Designing a minibinder for a Branchiostoma UPF0235 protein

Target, the UPF0235 protein C15orf40-like from Branchiostoma (possibly one domain of it): MPKKQSARGRGKAEKARATTEPVTQASPVTQGKDGSILVAIHAKPGAKANAITDVTAETVGVQIAAPPAEGEANAELCRYLAAVLEVKKSAVSLERGAKSREKSVRVDAPGTTVDVILQRIKAETS

Starting design, a 64-residue minibinder: QFPEPIYDDFGPAVYLLEKIGDRYYAITIELDEDDVNIIEEVTIRRVTKKEYRYYKKYGYKVIQ

Folding the sequences together gives this model.
Amino acid sequence: MPKKQSARGRGKAEKARATTEPVTQASPVTQGKDGSILVAIHAKPGAKANAITDVTAETVGVQIAAPPAEGEANAELCRYLAAVLEVKKSAVSLERGAKSREKSVRVDAPGTTVDVILQRIKAETS
Amino acid sequence: QFPEPIYDDFGPAVYLLEKIGDRYYAITIELDEDDVNIIEEVTIRRVTKKEYRYYKKYGYKVIQ
């Protein structure tokens, strides 16, 4: 159970506390109120193969091997992520960033959680 | 010598290949998405001859 709060020691009762803060760092995978999940992507050109290159607090870095043709990298990104996450291709769509390296991908699949998605992404990174 | 930027799914960028002697290089120049006169990042990778042909198939432009 992560607790983060504490800049000062509290004497005798150390049951809760106040350390430095909430280390609730931003996560590249978040869940909206409608139950869908968003994955923040930093898409990287120039790659020979599809791969997840890194996971930071802000984005999942993904290199995509696609020809320099409009739309092909976005389609390949969604196809690749569906494979990594073991969900149907139709469950993965681009929400934002069609012509940007900073993209948001929507995952809408039954039984899929933020923790499962993060776990699969991190396992693919290493 | 340098091709016009490609505005594709990665935003504005230039994709180049160069052979120097017996070595092959792939060069990606990512341009600022708000001002293409500003270079955001340059990546230079030495690649194998097989990879060089692969990138050329993907539309990278060979430079002198």
């Amino acid at each position: 159970m992560p607790k983060k709060q504490s800049a000062r020691g509290r004497g005798k009762a150390e049951k809760a506390r106040a350390t430095t803060e909430p280390v609730t760092q931003a996560s590249p995978v978040t869940q909206g109120k409608d139950g869908s999940i968003l994955v923040a992507i930093h898409a990287k050109p120039g790659a020979k193969a599809n791969a997840i290159t890194d996971v930071t607090a802000e984005t999942v870095g993904v290199q995509i091997a696609a020809p320099p043709a409009e739309g092909e990298a976005n389609a390949e990104l969604c196809r690749y992520l569906a494979a990594v996450l073991e969900v149907k291709k139709s469950a993965v769509s681009l929400e934002r960033g069609a012509k940007s390296r900073e993209k948001s991908v929507r995952v809408d699949a039954p039984g899929t959680t933020v923790d499962v998605i993060l776990q699969r992404i991190k396992a693919e990174t290493s | 010598q340098f091709p016009e930027p490609i505005y594709d799914d990665f935003g504005p960028a230039v994709y180049l290949l160069e052979k120097i002697g017996d070595r092959y290089y792939a060069i990606t120049i990512e341009l600022d998405e708000d001002d293409v006169n500003i270079i955001e990042e340059v990546t230079i990778r030495r690649v194998t001859k097989k990879e060089y042909r692969y990138y050329k198939k993907y539309g990278y432009k060979v430079i002198q």

The site on the target includes strand residues H42 to K44, Q63, I64, E102 and K103, the loops P45 to K48, P67 to G71 and G97 to R101, and a helix segment, E72 to N74. The binder faces it with loops, strands and a helix. Every structure here is modeled, and every binding outcome is a prediction from those models rather than a measurement.

Each variant is built on the working design, the best so far, and compared with it. Substitutions are always in the binder.

1. Problem: What does F10R, in a binder loop, do to the starting design? Solution: It is expected to reduce affinity. F10 rests against target A43, K44, P45 and A73, while its backbone hydrogen-bonds to target R101. The arginine variant has no reliable pose, so its contacts are unknown, but a charge plausibly suits this largely nonpolar spot badly.

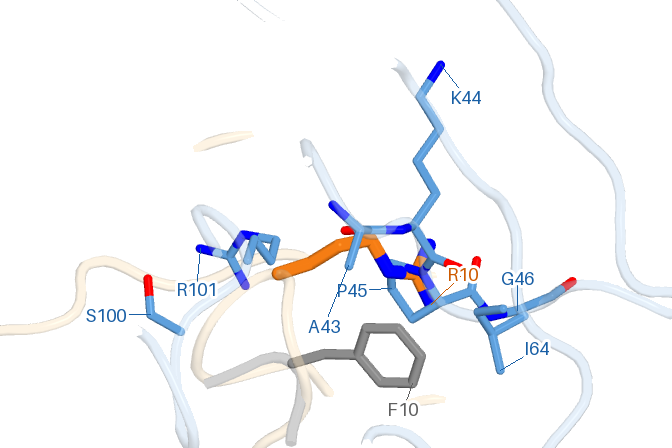
F10R laid onto the earlier pose near target A43, K44 and P45, with the old side chain gray, the new one orange and target residues blue. Throughout, dashed lines are the polar contacts of just the one model drawn; the discussion ignores those that don't recur across predictions.

2. Problem: How does F10Q fare alongside G59P, in another loop? Solution: The variant is a poorer predicted binder. Glutamine puts a polar amide in place of the ring, and proline restricts the backbone where G59 had no steady target contact. The model settles on no dependable pose, and either substitution could be responsible.

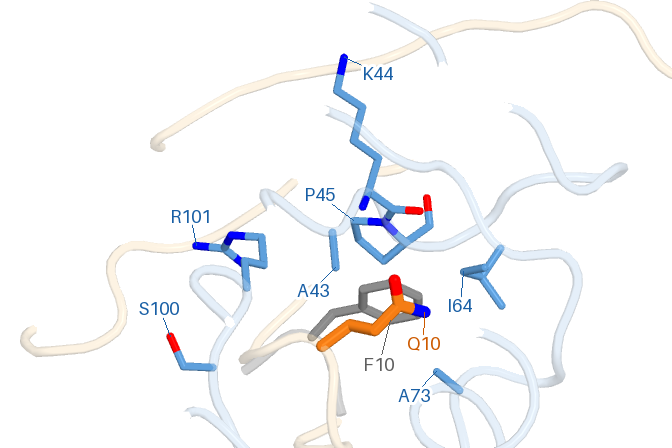
F10Q with target A43, P45, I64 and A73.

3. Problem: What follows from F10V? Solution: Predicted affinity is about unchanged, and the working design stays. Valine keeps target P45 and the backbone bond to target R101, but loses target A43, K44 and A73. Binder I6 and D8 pick up target A69, which may compensate. An aromatic ring appears dispensable here.

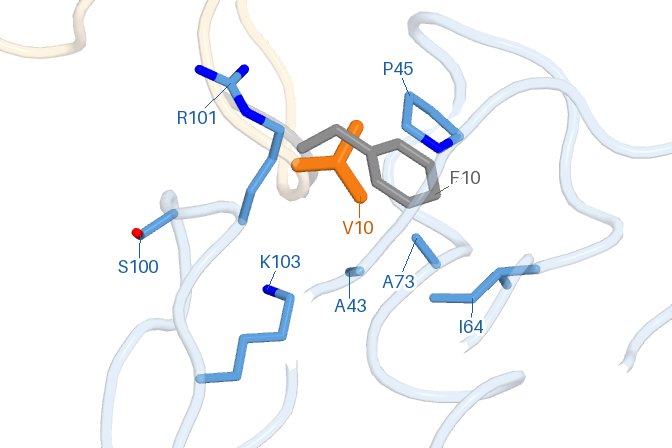
F10V with target A43, P45, A73 and R101.

4. Problem: And F10K? Solution: Lysine is expected to reduce affinity. As with arginine, no trustworthy pose emerges. A likely reason is the cost of shielding a charged group from water where the ring lay against the target.

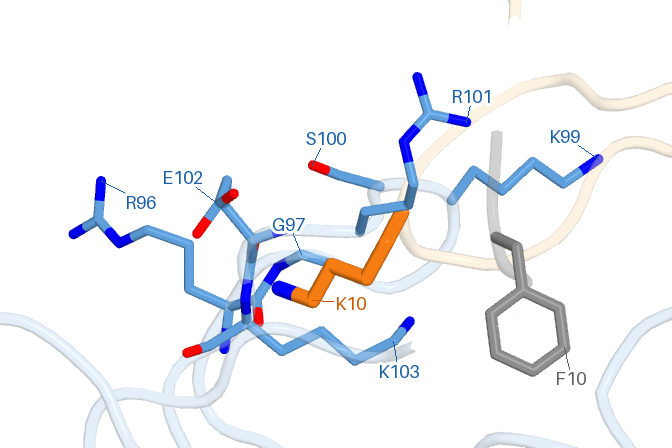
F10K laid onto the earlier pose, near target K99, S100, R101 and K103.

5. Problem: What happens with P12R in the first strand and E30H in the second? Solution: Little changes in predicted affinity, so neither is kept. P12 only grazes target R101, and R12 finds no steady partner. H30 gives up glutamate's salt bridge to target R101 but lies against both that residue and target P45. The salt bridge seems replaceable, at least in this pairing.

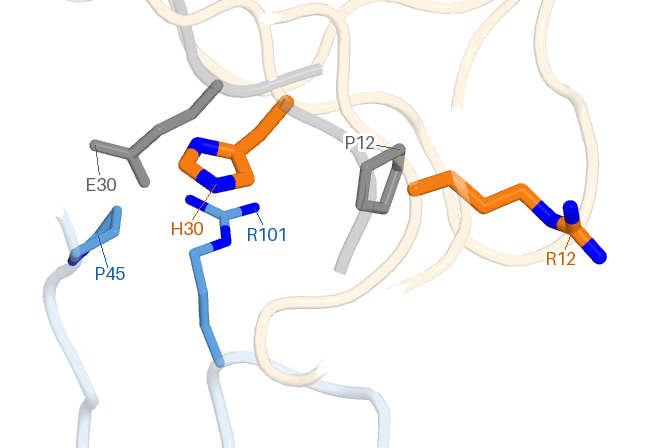
E30H and P12R with target P45 and R101.

6. Problem: What does the acidic substitution F10E do? Solution: It gives a poorer predicted binder, with no pose secure enough to interpret. Since both signs of charge fare badly while valine is tolerated, position 10 probably favors a nonpolar side chain.

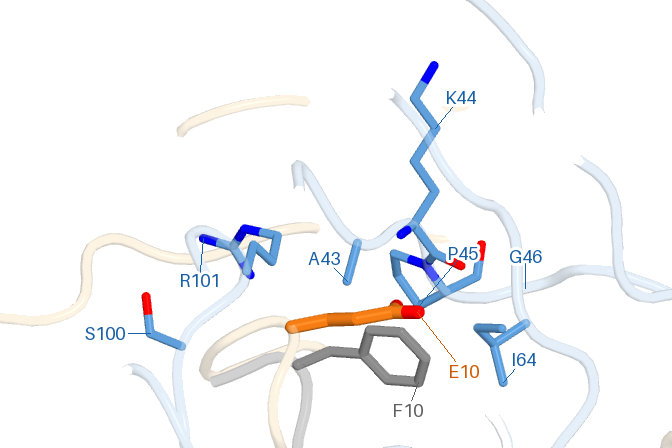
F10E laid onto the earlier pose, near target A43, K44, P45 and R101.

7. Problem: How does E30A fare? Solution: It is expected to enhance affinity and becomes the working design. Alanine loses the salt bridge but still touches target R101. Binder E33 now also packs against that arginine, and binder R45 reaches target K48. Removing an acid from this spot may let the surfaces settle together better, outweighing the lost charge pair.

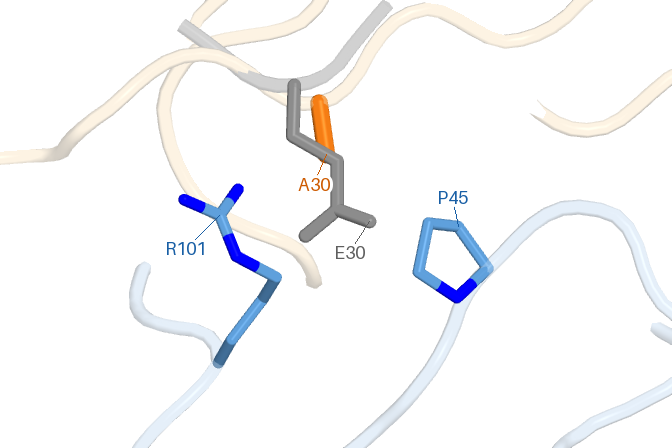
E30A with target P45 and R101.

8. Problem: What comes of T43K and R45Q, both in the third strand? Solution: The pair makes a better predicted binder, and both join E30A in the working design. T43 only brushed target P45 and G46, whereas the longer K43 packs against G46. Q45 keeps arginine's contact with target K48 and adds a hydrogen bond to the target G46 backbone. A neutral amide may also sit more comfortably beside that lysine, though the credit cannot be divided.

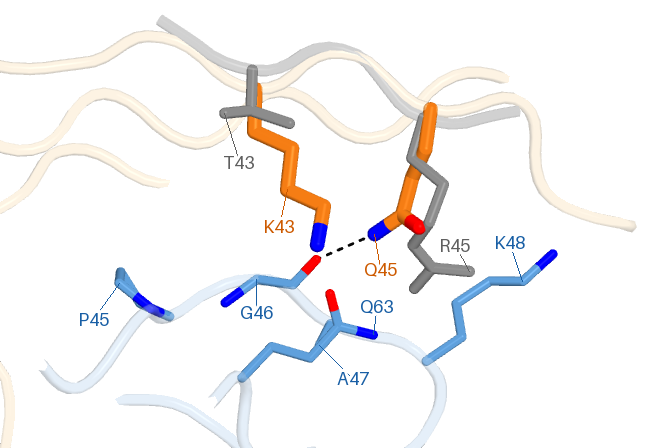
R45Q and T43K, with the old binder laid onto the new pose, near target G46, K48 and Q63.

9. Problem: What is the effect of L31Y in the second strand with E33L in the following loop? Solution: Together they are expected to reduce affinity sharply. Y31 preserves the backbone bond to target R101. L33, however, loses all of glutamate's contacts: packing and hydrogen bonds with target S100 and R101, and a salt bridge to R101. That loss is the likelier cause, although it is not isolated.

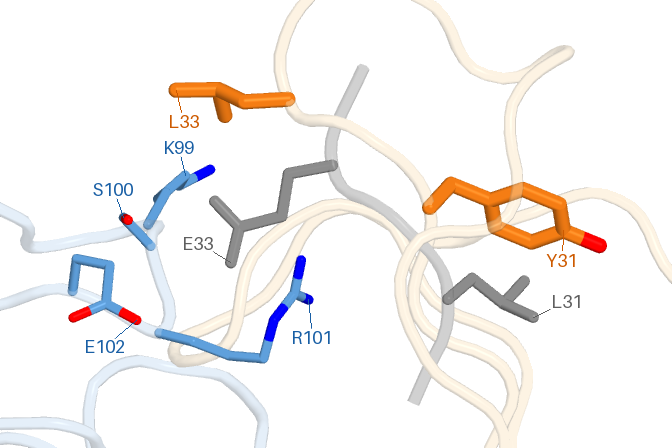
E33L and L31Y with target S100 and R101.

10. Problem: How do T28N and A30M fare in the second strand? Solution: This variant is a poorer predicted binder. T28 lies against target P45 and G46, and asparagine retains only P45. Methionine keeps alanine's contact with target R101 and extends to P45. This variant alone cannot separate their effects.

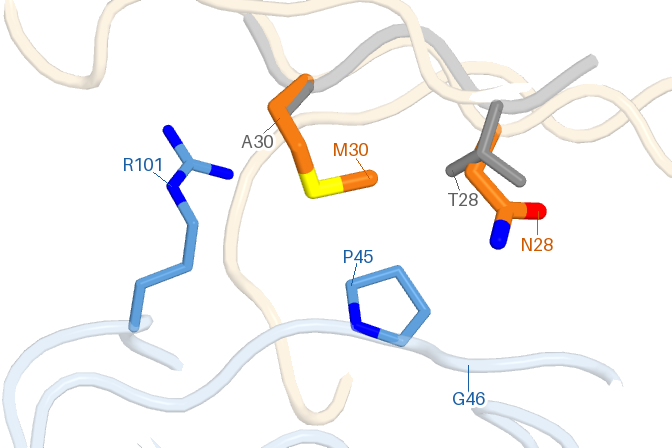
T28N and A30M with target P45, G46 and R101.

11. Problem: What does T28N do by itself? Solution: It is expected to reduce affinity greatly. N28 loses target G46 and scarcely reaches target P45. Threonine's branched shape and methyl group probably suit both the strand and this close packing better than an amide does. The milder drop in variant 10 suggests that methionine partly compensates there.

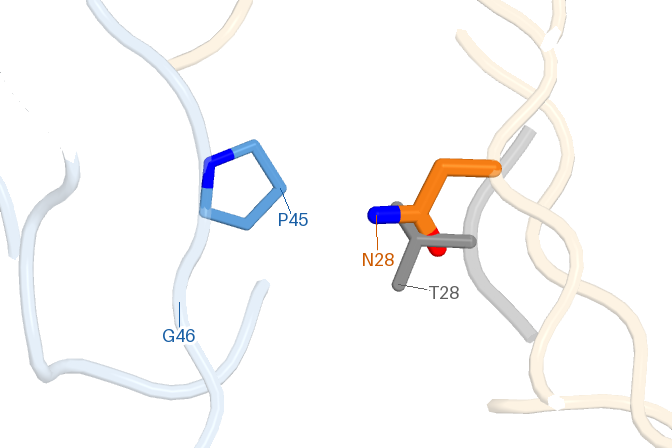
T28N with target P45 and G46.

12. Problem: What results from A30D combined with Y58K in the helix? Solution: A much poorer predicted binder results. D30 forms a salt bridge with target R101, but binder E33 stops packing against that residue. K58 keeps tyrosine's contact with target P67 and loses target E70. Either substitution may be at fault, though an acid at position 30 again brings no evident benefit.

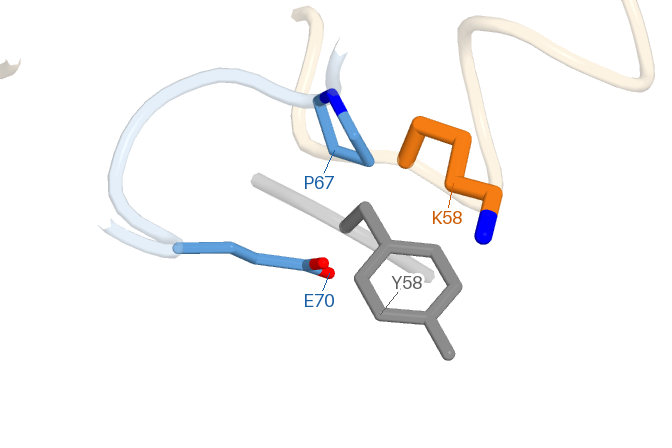
Y58K with target P67 and E70.

13. Problem: How do the loop neighbors D9N and F10W fare together? Solution: They are expected to reduce affinity substantially. N9 keeps hydrogen bonds to the backbone of target A73 and N74, but loses aspartate's salt bridge to target K99. Tryptophan retains phenylalanine's contacts and adds target A66, P67 and P68. The lost charge or the extra bulk may be costly; broader contact does not guarantee a better design.

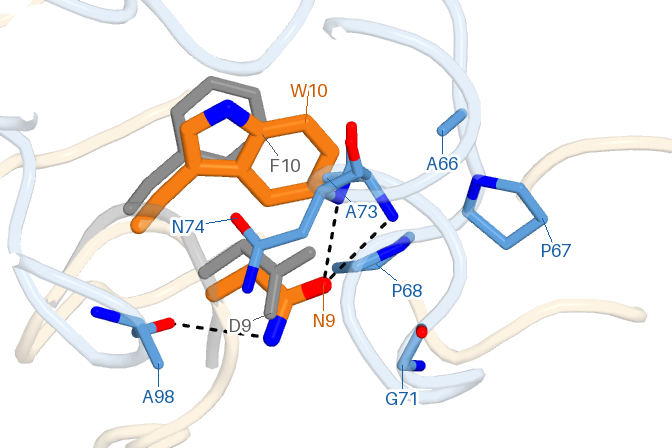
D9N and F10W, with the old binder laid onto the new pose, near target P67, P68, A73 and N74.

14. Problem: What about D9E with the helix substitution Y54I? Solution: Predicted affinity stays roughly level, and neither is adopted. E9 loses the salt bridge to target K99 but extends its backbone partners to target G71 and E72, as well as A73 and N74. An acid plausibly suits the exposed backbone amides at the start of this target helix. Y54 only skims target P67, so I54 has little contact to lose.

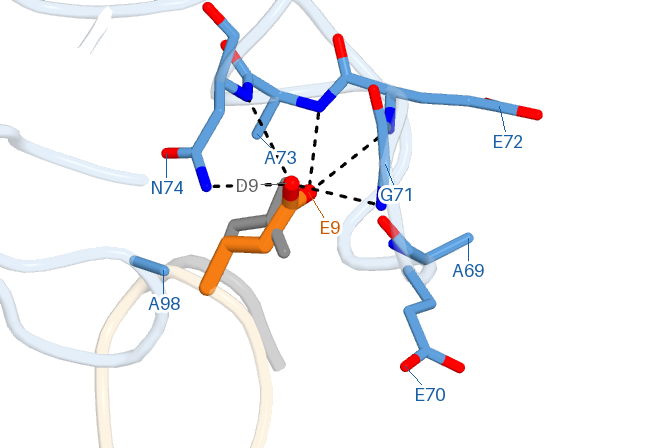
D9E with target G71, E72, A73 and N74.

15. Problem: What does E33D do when paired with E40F in the third strand? Solution: The variant is a far poorer predicted binder. The shorter D33 still hydrogen-bonds to target S100 but no longer reaches target R101. F40 packs against target H42 and R101, giving up its own salt bridge to R101 while removing a like charge near target E102. Losing both acidic partners of the arginine probably outweighs those gains.

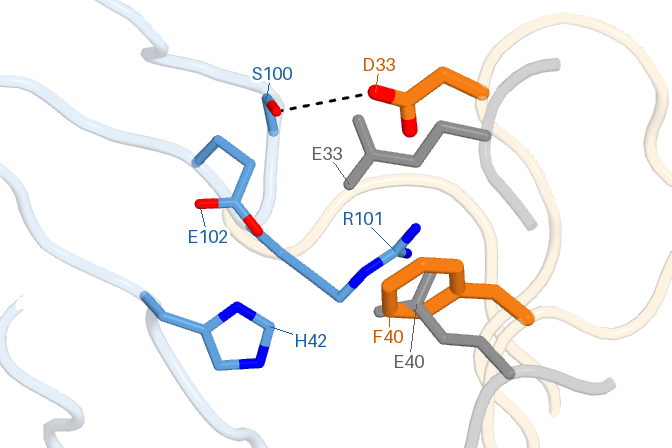
E33D and E40F with target H42, S100, R101 and E102.

16. Problem: How does the loop substitution G11M fare with K43H? Solution: A large reduction in affinity is expected. Before, G11 lightly touches target K99, S100 and R101, and K43 packs against target G46. Afterward there is no reliable pose. The loop may need glycine's small size or flexibility, but histidine could also contribute.

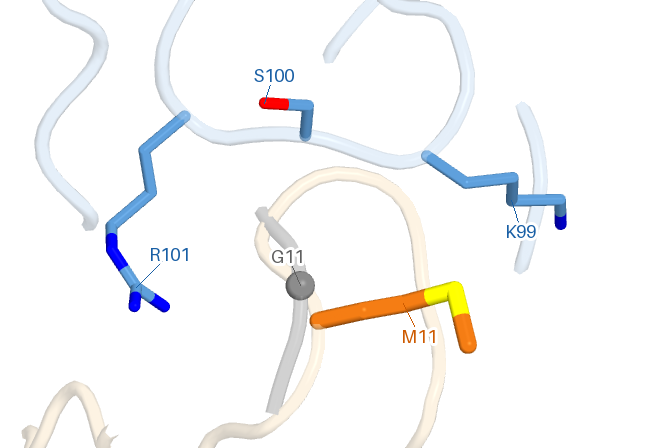
G11M with target K99, S100 and R101.

17. Problem: What does F10R do in the present working design? Solution: It again gives a poorer predicted binder. This time a pose is available: arginine keeps most of the ring's contacts, loses target K44, and hydrogen-bonds to the backbone of target I64 and A66. Those bonds apparently fail to repay the cost of placing a charge in nonpolar surroundings.

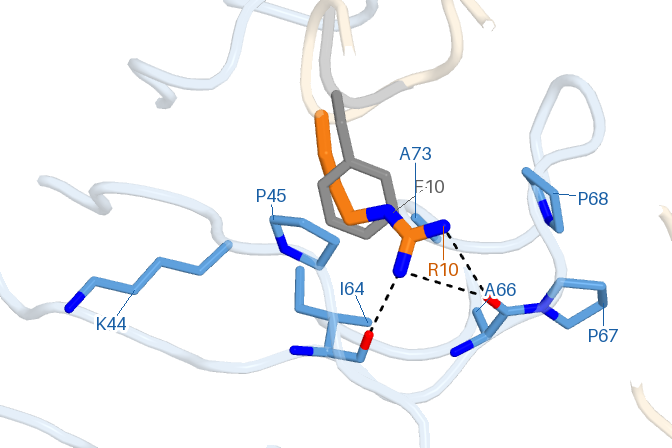
F10R with target P45, I64, A66 and A73.

18. Problem: What follows from swapping the loop's acids with D32E and E33D? Solution: The swap is expected to reduce affinity. Position 32 has only a marginal contact with target R101 either way. D33 again holds target S100 but loses R101, suggesting that glutamate's length matters as well as its charge. The drop is smaller than in variant 15, possibly because binder E40 remains.

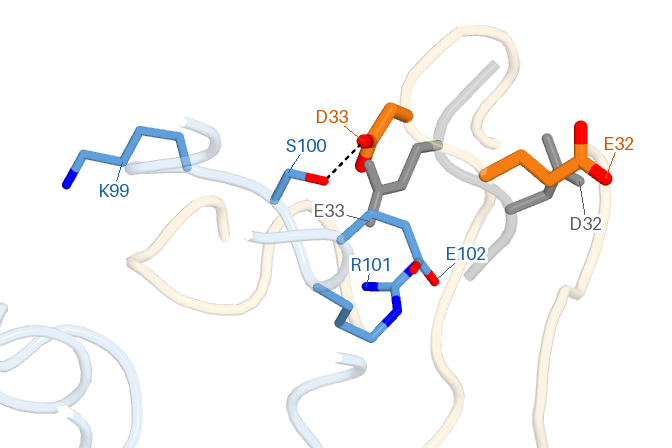
E33D and D32E with target S100 and R101.

19. Problem: How do F10L and Y58I fare together? Solution: They are expected to enhance affinity, and both are kept. Leucine retains target P45, A73 and the backbone bond to target R101, while letting go of target A43, K44 and I64. I58 keeps target P67 and exchanges tyrosine's contact with target E70 for P68. Aliphatic side chains plausibly fit these proline-rich surfaces well, though neither substitution is tested alone.

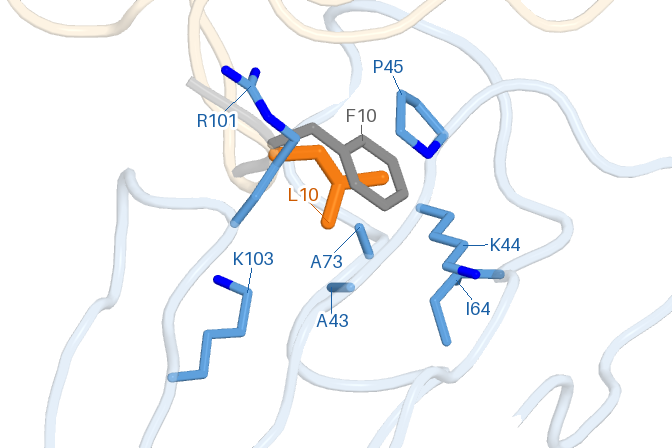
F10L with target P45, A73 and R101.

The best design overall is variant 19, carrying F10L, E30A, T43K, R45Q and Y58I. It is a far better predicted binder than the starting design, and its interface is modeled with confidence.

Final design: QFPEPIYDDLGPAVYLLEKIGDRYYAITIALDEDDVNIIEEVKIQRVTKKEYRYYKKIGYKVIQ

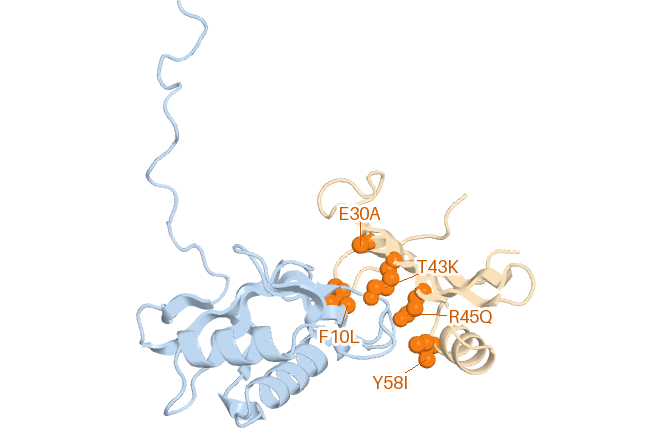
The whole final complex, with the target pale blue, the binder pale orange and the side chains that differ from the start as orange spheres.

What does this target want from a binder? The predictions favor nonpolar packing around its prolines: a moderately sized hydrophobic residue at binder position 10 against target P45 and A73, threonine at 28 against target P45 and G46, and isoleucine at 58 against target P67 and P68, the last supported only together with L10.

Around this packing they favor well-placed polar groups. An acid at binder position 9 meets the backbone at the start of the target helix. Target R101 takes backbone hydrogen bonds from binder positions 10, 12 and 31 and salt bridges from E33 and E40, with alanine preferred to glutamate at 30. Binder K43 and Q45 are favored as a pair, and in the final model they meet target Q63 and K48, respectively.

The predictions argue against a charge at binder position 10 and against asparagine at 28. Less directly, because the evidence comes from paired substitutions, they discourage shortening or removing the acid at 33, putting aspartate at 30 and enlarging G11. An added salt bridge or a wider contact patch is not enough by itself to make a better predicted binder.